The target was a protein containing a ribose-phosphate pyrophosphokinase N-terminal domain. The site on it spanned a set of beta strands, an adjoining loop and nearby helical residues, and the starting design, a 74-residue minibinder, lay against it with two helices.

Target sequence: MYKLFVTYKDFNISNAIVDFKQFAGGEWNVKLPKDVIEYGSYETETVRVDASIHDGDIMKLAILTDALHRFFGTGVRYVLDLSYLPYARQDRVMTEGESLSLRVFCDFINSMKYDLVCLTDPHSDVATALINNVSVNKQWCWGSQGISRHNYDAIVSPDAGALKKIYPQAQSAGLPVIEAMKTRDINTGEVSEPRFNADVKGKRLLIVDDICDGGRSFLNLGKVLKESGAVRVDLFVTHGIFSYNAKENLAQYIDNVYTRFDWTK

Starting binder sequence: MTREEKREKIYLLRYNYRYQVKEAHYEFEELLKEAMENGEGSGDKTVDQIIEDFTLEMTDLLENYLEQVREVLR

Here is the predicted structure of the unmutated complex.
């Protein structure tokens, strides 16, 4: 979904959902919303695009950006909010012959010449080095998603990689952090059940992470927490992909699932 | 980064911050409207929880914006 916001010198014209037309060959085209065209480009200060790219397809954004540049020209500021950064989990070449997909996507973004590009809780810090004019909205589990700090005794970090983003959130709420740790058997490659650096018995817990796709790891974590005596286990993720009925499956051991960006809605 | 480039970056960070604040206020006002209609709260939240959650969100938005400004001026 693509939302367009235009700021004029004296007032904003409201958010408009951008409609794309698909030709028989699968090609996309766009026309700017009628009210934007009728008002014209006079005294425009800023043009903002909120882009929800869930299929990794940059072409709609590129086509919309071309229409915006043609209509508004060079005297305005262009702001892009991606929220979710596609390919952020493919931020390095793991084996010879693989693509560096994140770099390819970022090169396309940079070609569109936005004056500011906003990301929310991107999976990889590499993105901030690859996107021109980037601004990052940090992971934040409190406030807007139905979560209250008063419902919890601790935040659970699902792994060591999540801790850096979790500590500021825990500190702001006055909550301790419980770390989940797994070990890998060097011989089999199997990962142990998670262990915790604190007692979870009788506690109300919030797991915090950036992305939930199929949710299997969170389901397993919730199971171990409940078996260890936790009385409430909730999950917050910034980007809720929720593939393969993940929310229904998570409900077996996760009491509530919260997300900032829900792809299923 | 030149002085003008810093000024422009800060302007855009402020613009984005104001946008985020507007969205947060809109959601807060909708929760308050529901609480007034129901007389107790909205969904799973009491009025006190609605206010506290909004306070945390606004603090996060402000702190993130100011951190980004500091990075530009560094």
């Amino acid at each position: 979904m693509y939302k367009l916001f235009v700021t004029y010198k004296d007032f904003n014209i409201s958010n408009a959902i951008v409609d794309f037309k698909q030709f028989a060959g699968g090609e996309w085209n766009v026309k700017l919303p009628k009210d934007v065209i009728e008002y014209g480009s006079y005294e425009t200060e800023t043009v903002r695009v909120d882009a929800s790219i869930h299929d990794g397809d940059i072409m709609k954004l590129a086509i919309l950006t071309d229409a915006l540049h043609r209509f508004f020209g060079t005297g305005v500021r262009y702001v892009l909010d991606l929220s979710y950064l596609p390919y952020a989990r493919q931020d390095r070449v793991m084996t010879e012959g693989e693509s560096l997909s994140l770099r390819v996507f970022c090169d396309f973004i940079n070609s569109m010449k936005y004056d500011l590009v906003c990301l929310t809780d991107p999976h990889s810090d590499v993105a901030t080095a690859l996107i021109n004019n980037v601004s990052v909205n940090k992971q934040w589990c409190w406030g807007s998603q139905g979560i209250s700090r008063h419902n919890y005794d601790a935040i659970v970090s699902p792994d060591a990689g999540a801790l850096k983003k979790i500590y500021p959130q825990a500190q702001s709420a006055g909550l301790p952090v419980i770390e989940a740790m797994k070990t890998r058997d060097i011989n089999t490659g199997e990962v142990s059940e998670p262990r915790f650096n604190a007692d979870v018995k009788g506690k109300r817990l919030l797991i915090v992470d950036d992305i939930c796709d199929g949710g299997r790891s969170f389901l397993n974590l919730g199971k171990v927490l409940k078996e260890s005596g936790a009385v409430r286990v909730d999950l917050f993720v910034t980007h809720g992909i929720f593939s393969y009925n993940a929310k229904e499956n998570l409900a077996q051991y996760i009491d509530n699932v919260y997300t900032r960006f829900d792809w299923t809605k | 980064m030149t002085r003008e480039e810093k000024r422009e970056k800060i302007y855009l960070l402020r613009y984005n911050y104001r946008y985020q604040v507007k969205e947060a206020h809109y959601e807060f006002e909708e929760l308050l409207k529901e609480a007034m209609e129901n007389g107790e709260g909205s969904g799973d939240k009491t009025v006190d929880q609605i206010i506290e959650d909004f306070t945390l969100e606004m603090t996060d938005l402000l702190e993130n914006y100011l951190e980004q400004v500091r990075e530009v001026l560094r």

All structures here were computer models, and every effect on binding was predicted from them rather than measured. Each trial made one or more swaps in the baseline, the best binder up to that point, and was compared with it.

Trial 1 made the swap E52D in the binder's second helix, shortening a glutamate that hydrogen-bonded to target H150. The design ranked about level with the baseline and was not kept. Aspartate preserved the hydrogen bond, rested against H150 and formed a salt bridge with target R149, suggesting that an acid of either length could serve here.

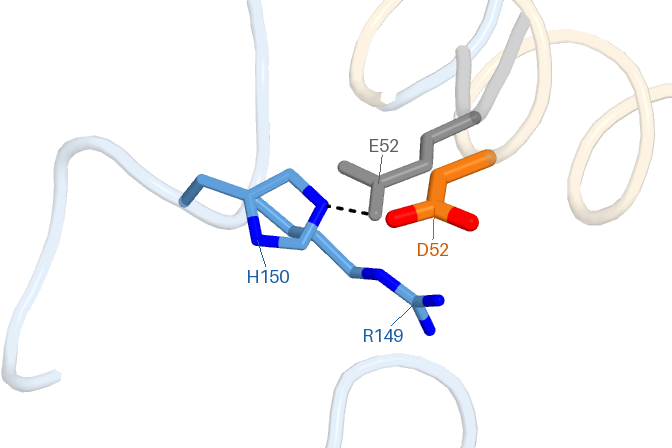
E52D beside target R149 and H150, with the old side chain in gray, the new one in orange and target residues in blue. These views use one predicted model apiece and draw its polar contacts as dashes; the text counts only contacts that most of the models share.

Trial 2 tried N64Q, farther along the same helix, where asparagine only grazed target V136, N137 and K138. The ranking hardly moved, so asparagine stayed. The longer glutamine lay against K138 and hydrogen-bonded to the backbone of V136 and K138. Those bonds may have done little more than replace ones made with water.

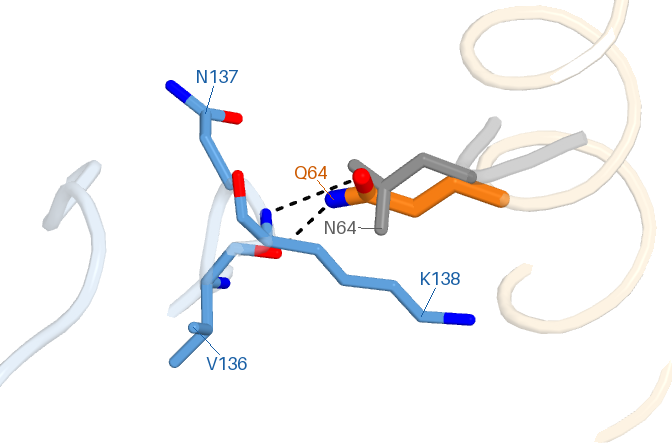
N64Q with target V136, N137 and K138.

Trial 3 combined E8D/D53R/L56M. In the first helix, binder E8 formed a salt bridge with target R77; in the second, D53 touched target G143 and S148, and L56 touched target W142 and R149. The combination ranked lower and was discarded. The binder could not be placed reliably on the target, leaving no trustworthy contacts to explain the loss and no way to blame one swap.

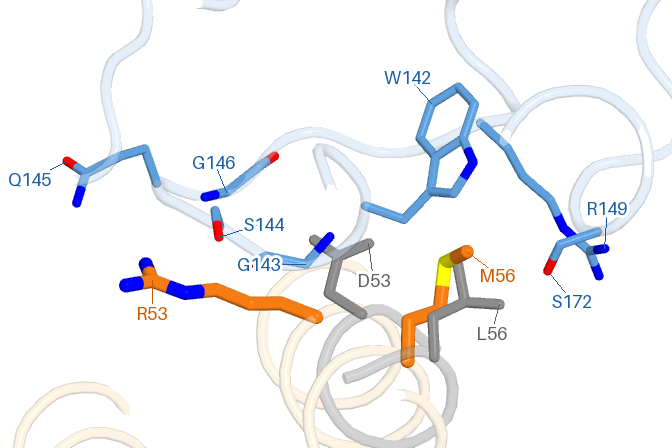
D53R and L56M with target W142, G143 through G146, R149 and S172.

In trial 4, D60F replaced a second-helix aspartate that sat against target W140. The swap was predicted to stabilize the complex and entered the baseline. Phenylalanine contacted both W140 and target K138, while binder L56 also reached W140 and binder D53 gained a hydrogen bond to target S148. A tryptophan ring and the hydrocarbon stem of a lysine probably made better neighbors for an aromatic ring than for a carboxylate, which is costly to pull out of water.

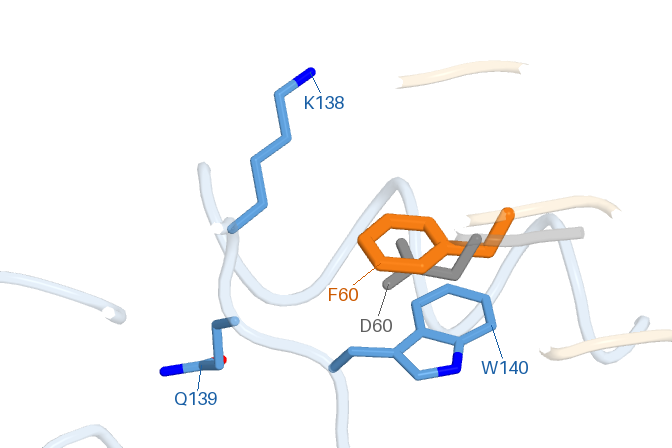
D60F with target K138, Q139 and W140.

Trial 5 made E57M, one helical turn away, where glutamate only brushed target W140 and G143. This design ranked higher and became the baseline. Methionine settled against W140, plausibly giving the ring a flexible, nonpolar cover. Other contacts shifted too: binder E27 gained a hydrogen bond to the backbone of target Q145, while binder Q20 and K45 lost hydrogen bonds and L56 drew away from W140.

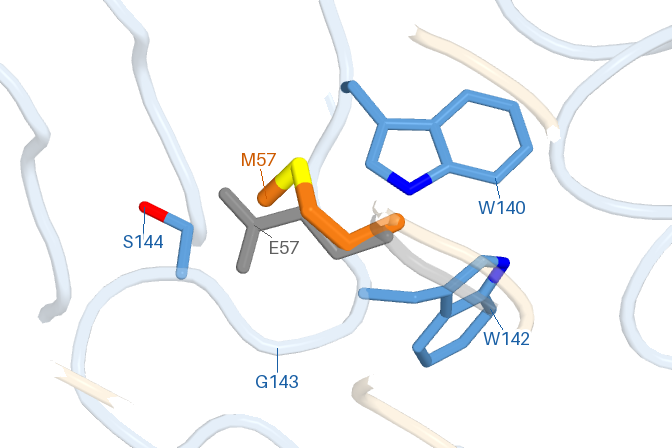
E57M with target W140, W142, G143 and S144.

Trial 6 tested L56Y at a leucine nestled against target W142, R149 and S172. Predicted stability was essentially unchanged, and leucine remained. Tyrosine leaned on R149 and hydrogen-bonded to it but gave up the other two partners, so the polar gain may have been offset by lost packing.

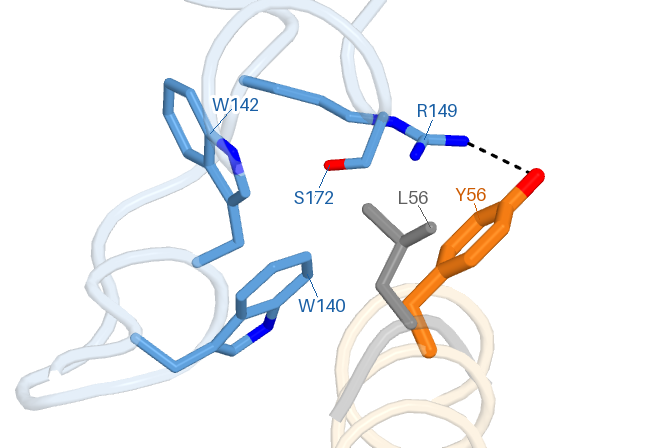
L56Y with target W140, W142, R149 and S172.

Trial 7 changed the first helix with L12F/Y19R/E27R. Binder L12 touched target R77, D115 and L116; Y19 lay against target F5 and R48 and hydrogen-bonded to D50; and E27 bonded to the backbone of target Q145. Together the swaps were predicted to destabilize the complex, and none was kept. F12 added contact with target V79, but R27 only skimmed target S144. R19 formed a salt bridge with target D81 while bringing its positive charge close to target R48. That repulsion and the lost hydrogen bonds were possible causes, though the trial could not separate them.

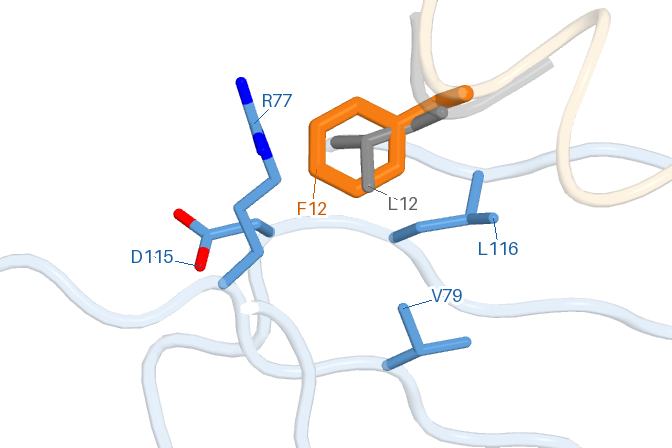
L12F with target R77, V79, D115 and L116.

Trial 8 introduced N64E, at the asparagine that still made only glancing contact with target V136 and K138. It ranked higher and was carried forward. Glutamate lay along K138 and formed a salt bridge with it, while binder E67 lost its own bridge to that lysine. Because the similarly sized glutamine had made no difference on an earlier baseline, the negative charge seemed more important than the added reach.

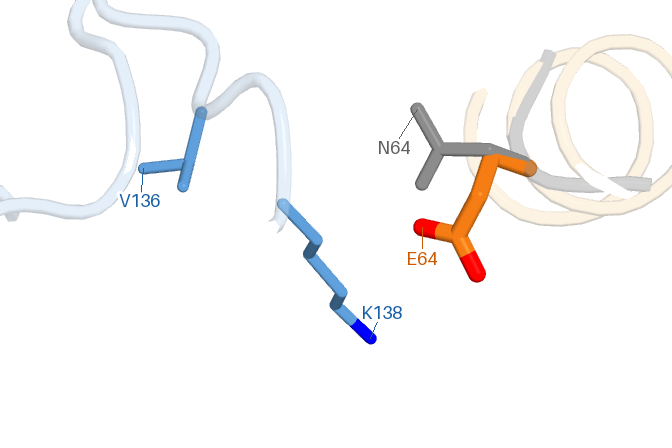
N64E with target V136 and K138.

In trial 9, L31Y enlarged a first-helix leucine that touched G146 in the target's loop. The result was a near tie, leaving the baseline as it was. Tyrosine contacted target Q145 and G146 and hydrogen-bonded to the Q145 backbone. The contacts did not explain why these additions brought no gain.

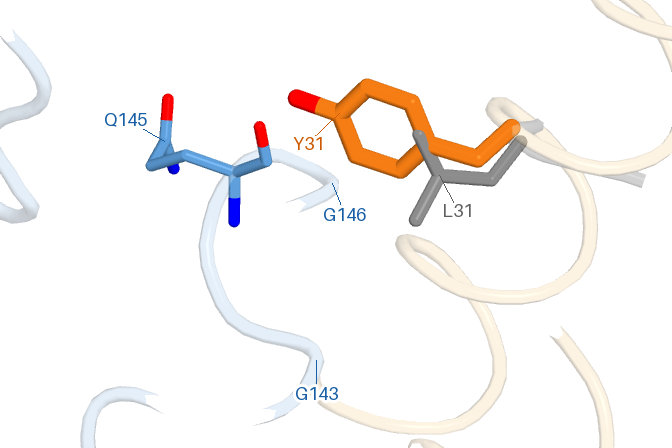
L31Y with target G143, Q145 and G146.

Trial 10 made Q68K near the end of the second helix, where glutamine hydrogen-bonded to target S135. It ranked neither appreciably higher nor lower and was set aside. Lysine kept that bond and added others to target N137 and the V136 backbone, but binder E64 lost its salt bridge with target K138. The gains and losses may have canceled.

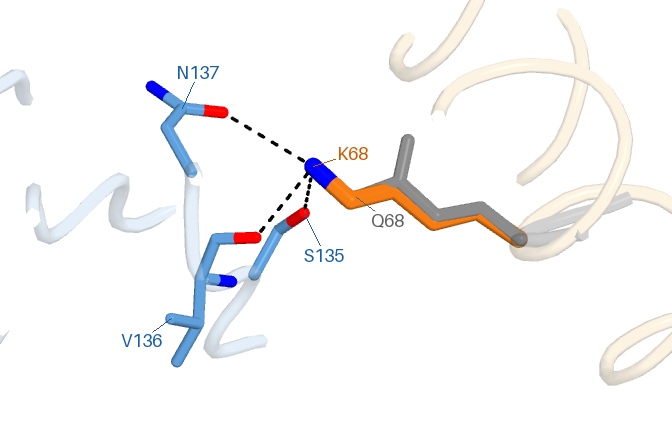
Q68K with target S135, V136 and N137.

Trial 11 tried Y26E, at a first-helix tyrosine with no consistent partner on the target. Predicted stability stayed about the same, and the swap was not adopted. Glutamate found no lasting contact either, as might be expected for a position outside the interface.

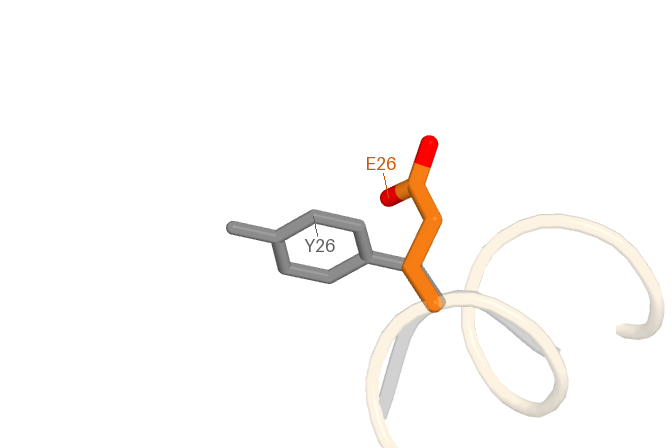
Y26E, with no target residue near enough to be drawn.

Trial 12 combined Y11K/N16D/E52D. On the first helix, Y11 touched target R77 and hydrogen-bonded to E45, while N16 touched target C118 and hydrogen-bonded to N137. Binder E52 paired with target R149 and H150. The design ranked lower and was dropped. K11 had no stable contact, D16 exchanged its partners for a salt bridge with target R48, and D52 retained the glutamate's interactions. Binder E64 also lost its salt bridge. Since E52D alone had been neutral earlier, the first-helix swaps were the likelier cause, although neither was isolated.

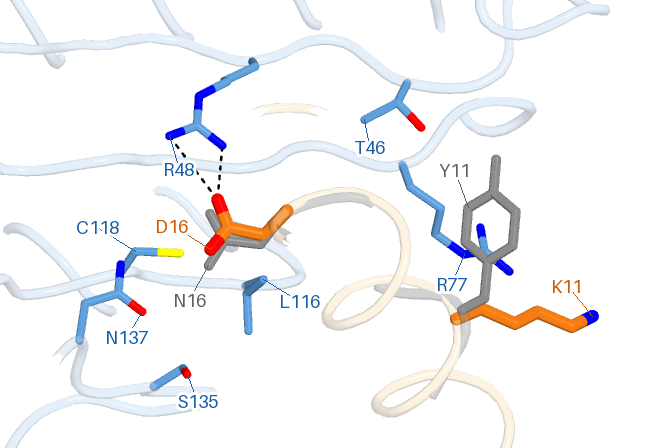
N16D and Y11K with target T46, R48, R77, L116, C118 and N137.

In trial 13, F60Q put a polar amide in place of the ring lying against target K138 and W140. It was predicted to destabilize the complex greatly, so phenylalanine stayed. Glutamine still touched W140 but no longer K138, and the salt bridge from binder E64 to that lysine disappeared. With both aspartate and glutamine faring worse than phenylalanine, this position appeared to need a broad nonpolar surface, beyond the mere absence of charge.

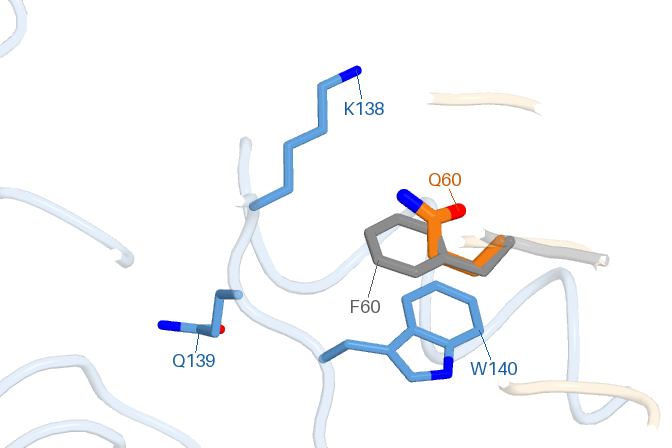
F60Q with target K138, Q139 and W140.

Trial 14 tested Y19L, at the tyrosine that contacted target F5 and R48 and hydrogen-bonded to D50. The two designs ranked about equally, and the baseline held. Leucine kept only the R48 contact, while binder Y15 gained a hydrogen bond to that arginine. The bond to D50 was apparently dispensable.

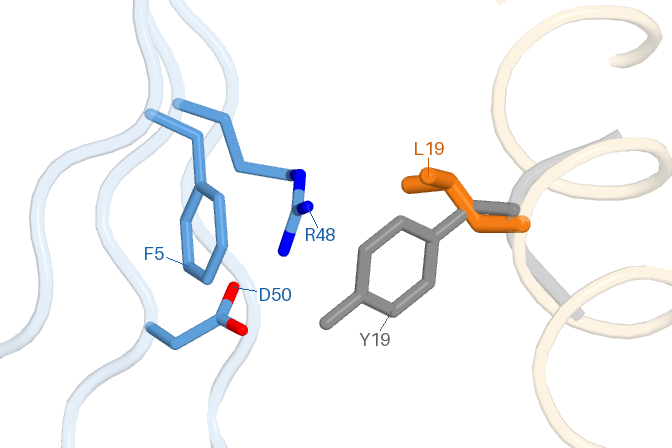
Y19L with target F5, R48 and D50.

Trial 15 made D53I, replacing an aspartate that sat against target S148 and hydrogen-bonded to it. The swap ranked lower and was rejected. Isoleucine touched target G143, G146 and S148, but its side chain could not form the hydrogen bond, and binder L56 lost contact with target R149. This glycine- and serine-rich stretch of loop probably suited a small polar partner better than a branched hydrocarbon.

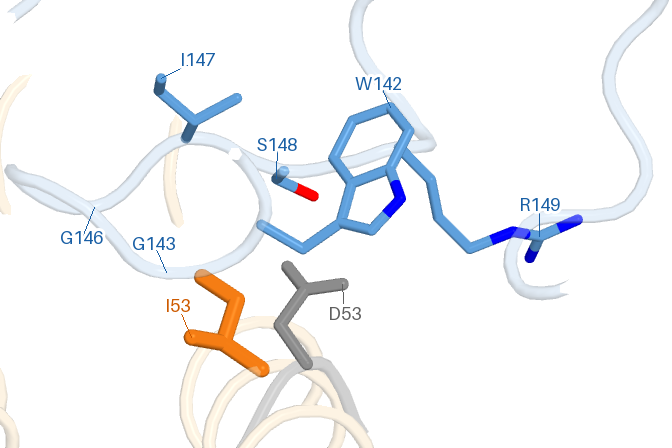
D53I with target W142, G143, G146, I147, S148 and R149.

Trial 16 brought together L12I/K22Q/L56F. Binder L12 rested on target R77, D115 and L116, K22 in the first helix had no regular partner, and L56 touched target W142 and R149. The set was predicted to destabilize the complex and was not retained. I12 kept the same neighbors, Q22 grazed target I13, and F56 spread across target W140, W142, R149 and S172. Binder N16 and Q20 both lost contact with target N137. Bulkier or differently branched side chains may have shifted the helices, but the contacts gave no clear cause.

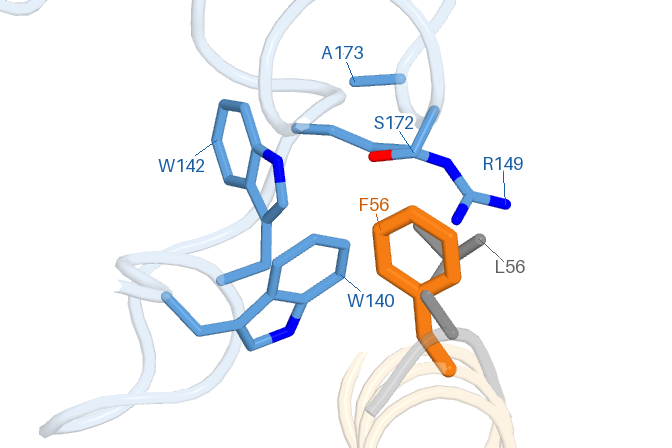
L56F with target W140, W142, R149, S172 and A173.

Trial 17 combined Y19F/K22R/Q49N. Binder Y19 still contacted target F5, R48 and D50, K22 still lacked a steady partner, and Q49 in the second helix lay against target H150. The design ranked higher, and all three swaps joined the baseline. F19 gave up the hydrogen bond to D50, kept F5 and R48, and reached target I13. R22 also met I13, N49 stayed on H150, and binder Y11 and Y15 gained hydrogen bonds to target R77 and T7, respectively. Fuller coverage around I13 was a plausible reason, but the credit belonged to the set.

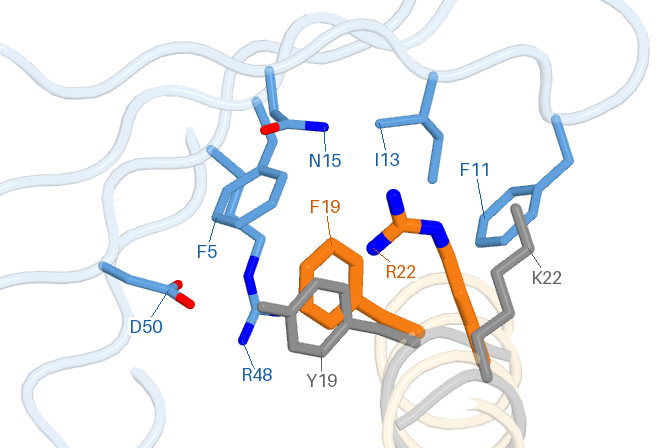
Y19F and K22R with target F5, F11, I13, N15, R48 and D50.

That design was the best overall. It carried Y19F/K22R/Q49N/E57M/D60F/N64E, ranked far higher than the starting binder and had a confidently predicted interface.

Final binder sequence: MTREEKREKIYLLRYNYRFQVREAHYEFEELLKEAMENGEGSGDKTVDNIIEDFTLMMTFLLEEYLEQVREVLR

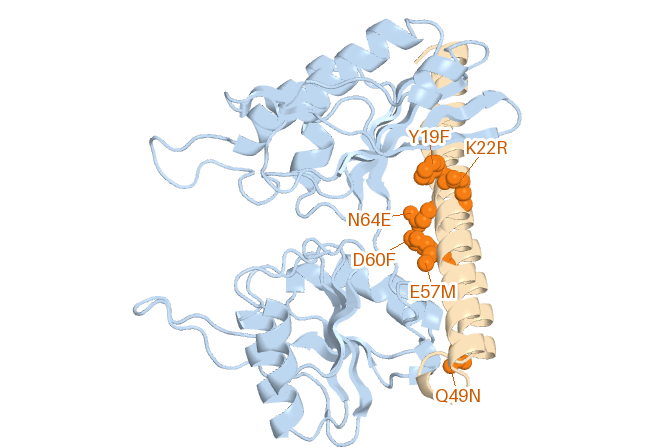
The whole final complex, with the target in pale blue, the binder in pale orange and side chains that differ from the start as orange spheres.

The predictions most clearly favored nonpolar cover for target W140, supplied by phenylalanine at binder position 60 and methionine at 57. Around that patch they favored polar partners: glutamate at 64 beside target K138, and aspartate at 53 hydrogen-bonded to target S148. Either acid served at position 52, facing target R149 and H150, and leucine was sufficient at 56, against target W142.

Along the target's strands, the best model relied on the first helix. Binder E8, Y11 and L12 gathered around target R77, Y15 lay across the sheet, and the amides of N16 and Q20 bonded to target N137. Position 19 accepted tyrosine or leucine, and phenylalanine there was favored together with arginine at 22 and asparagine at 49.

The predictions argued against aspartate or glutamine at binder position 60 and isoleucine at 53. Less certainly, because the swaps came in groups, they discouraged a positive charge at 19 near target R48 and the replacement of binder Y11 and N16 with charged residues. Extra hydrogen bonds from positions 31, 56, 64 and 68 brought no predicted gain by themselves; the single swaps that helped put nonpolar side chains on the target's tryptophan and an acid beside its lysine.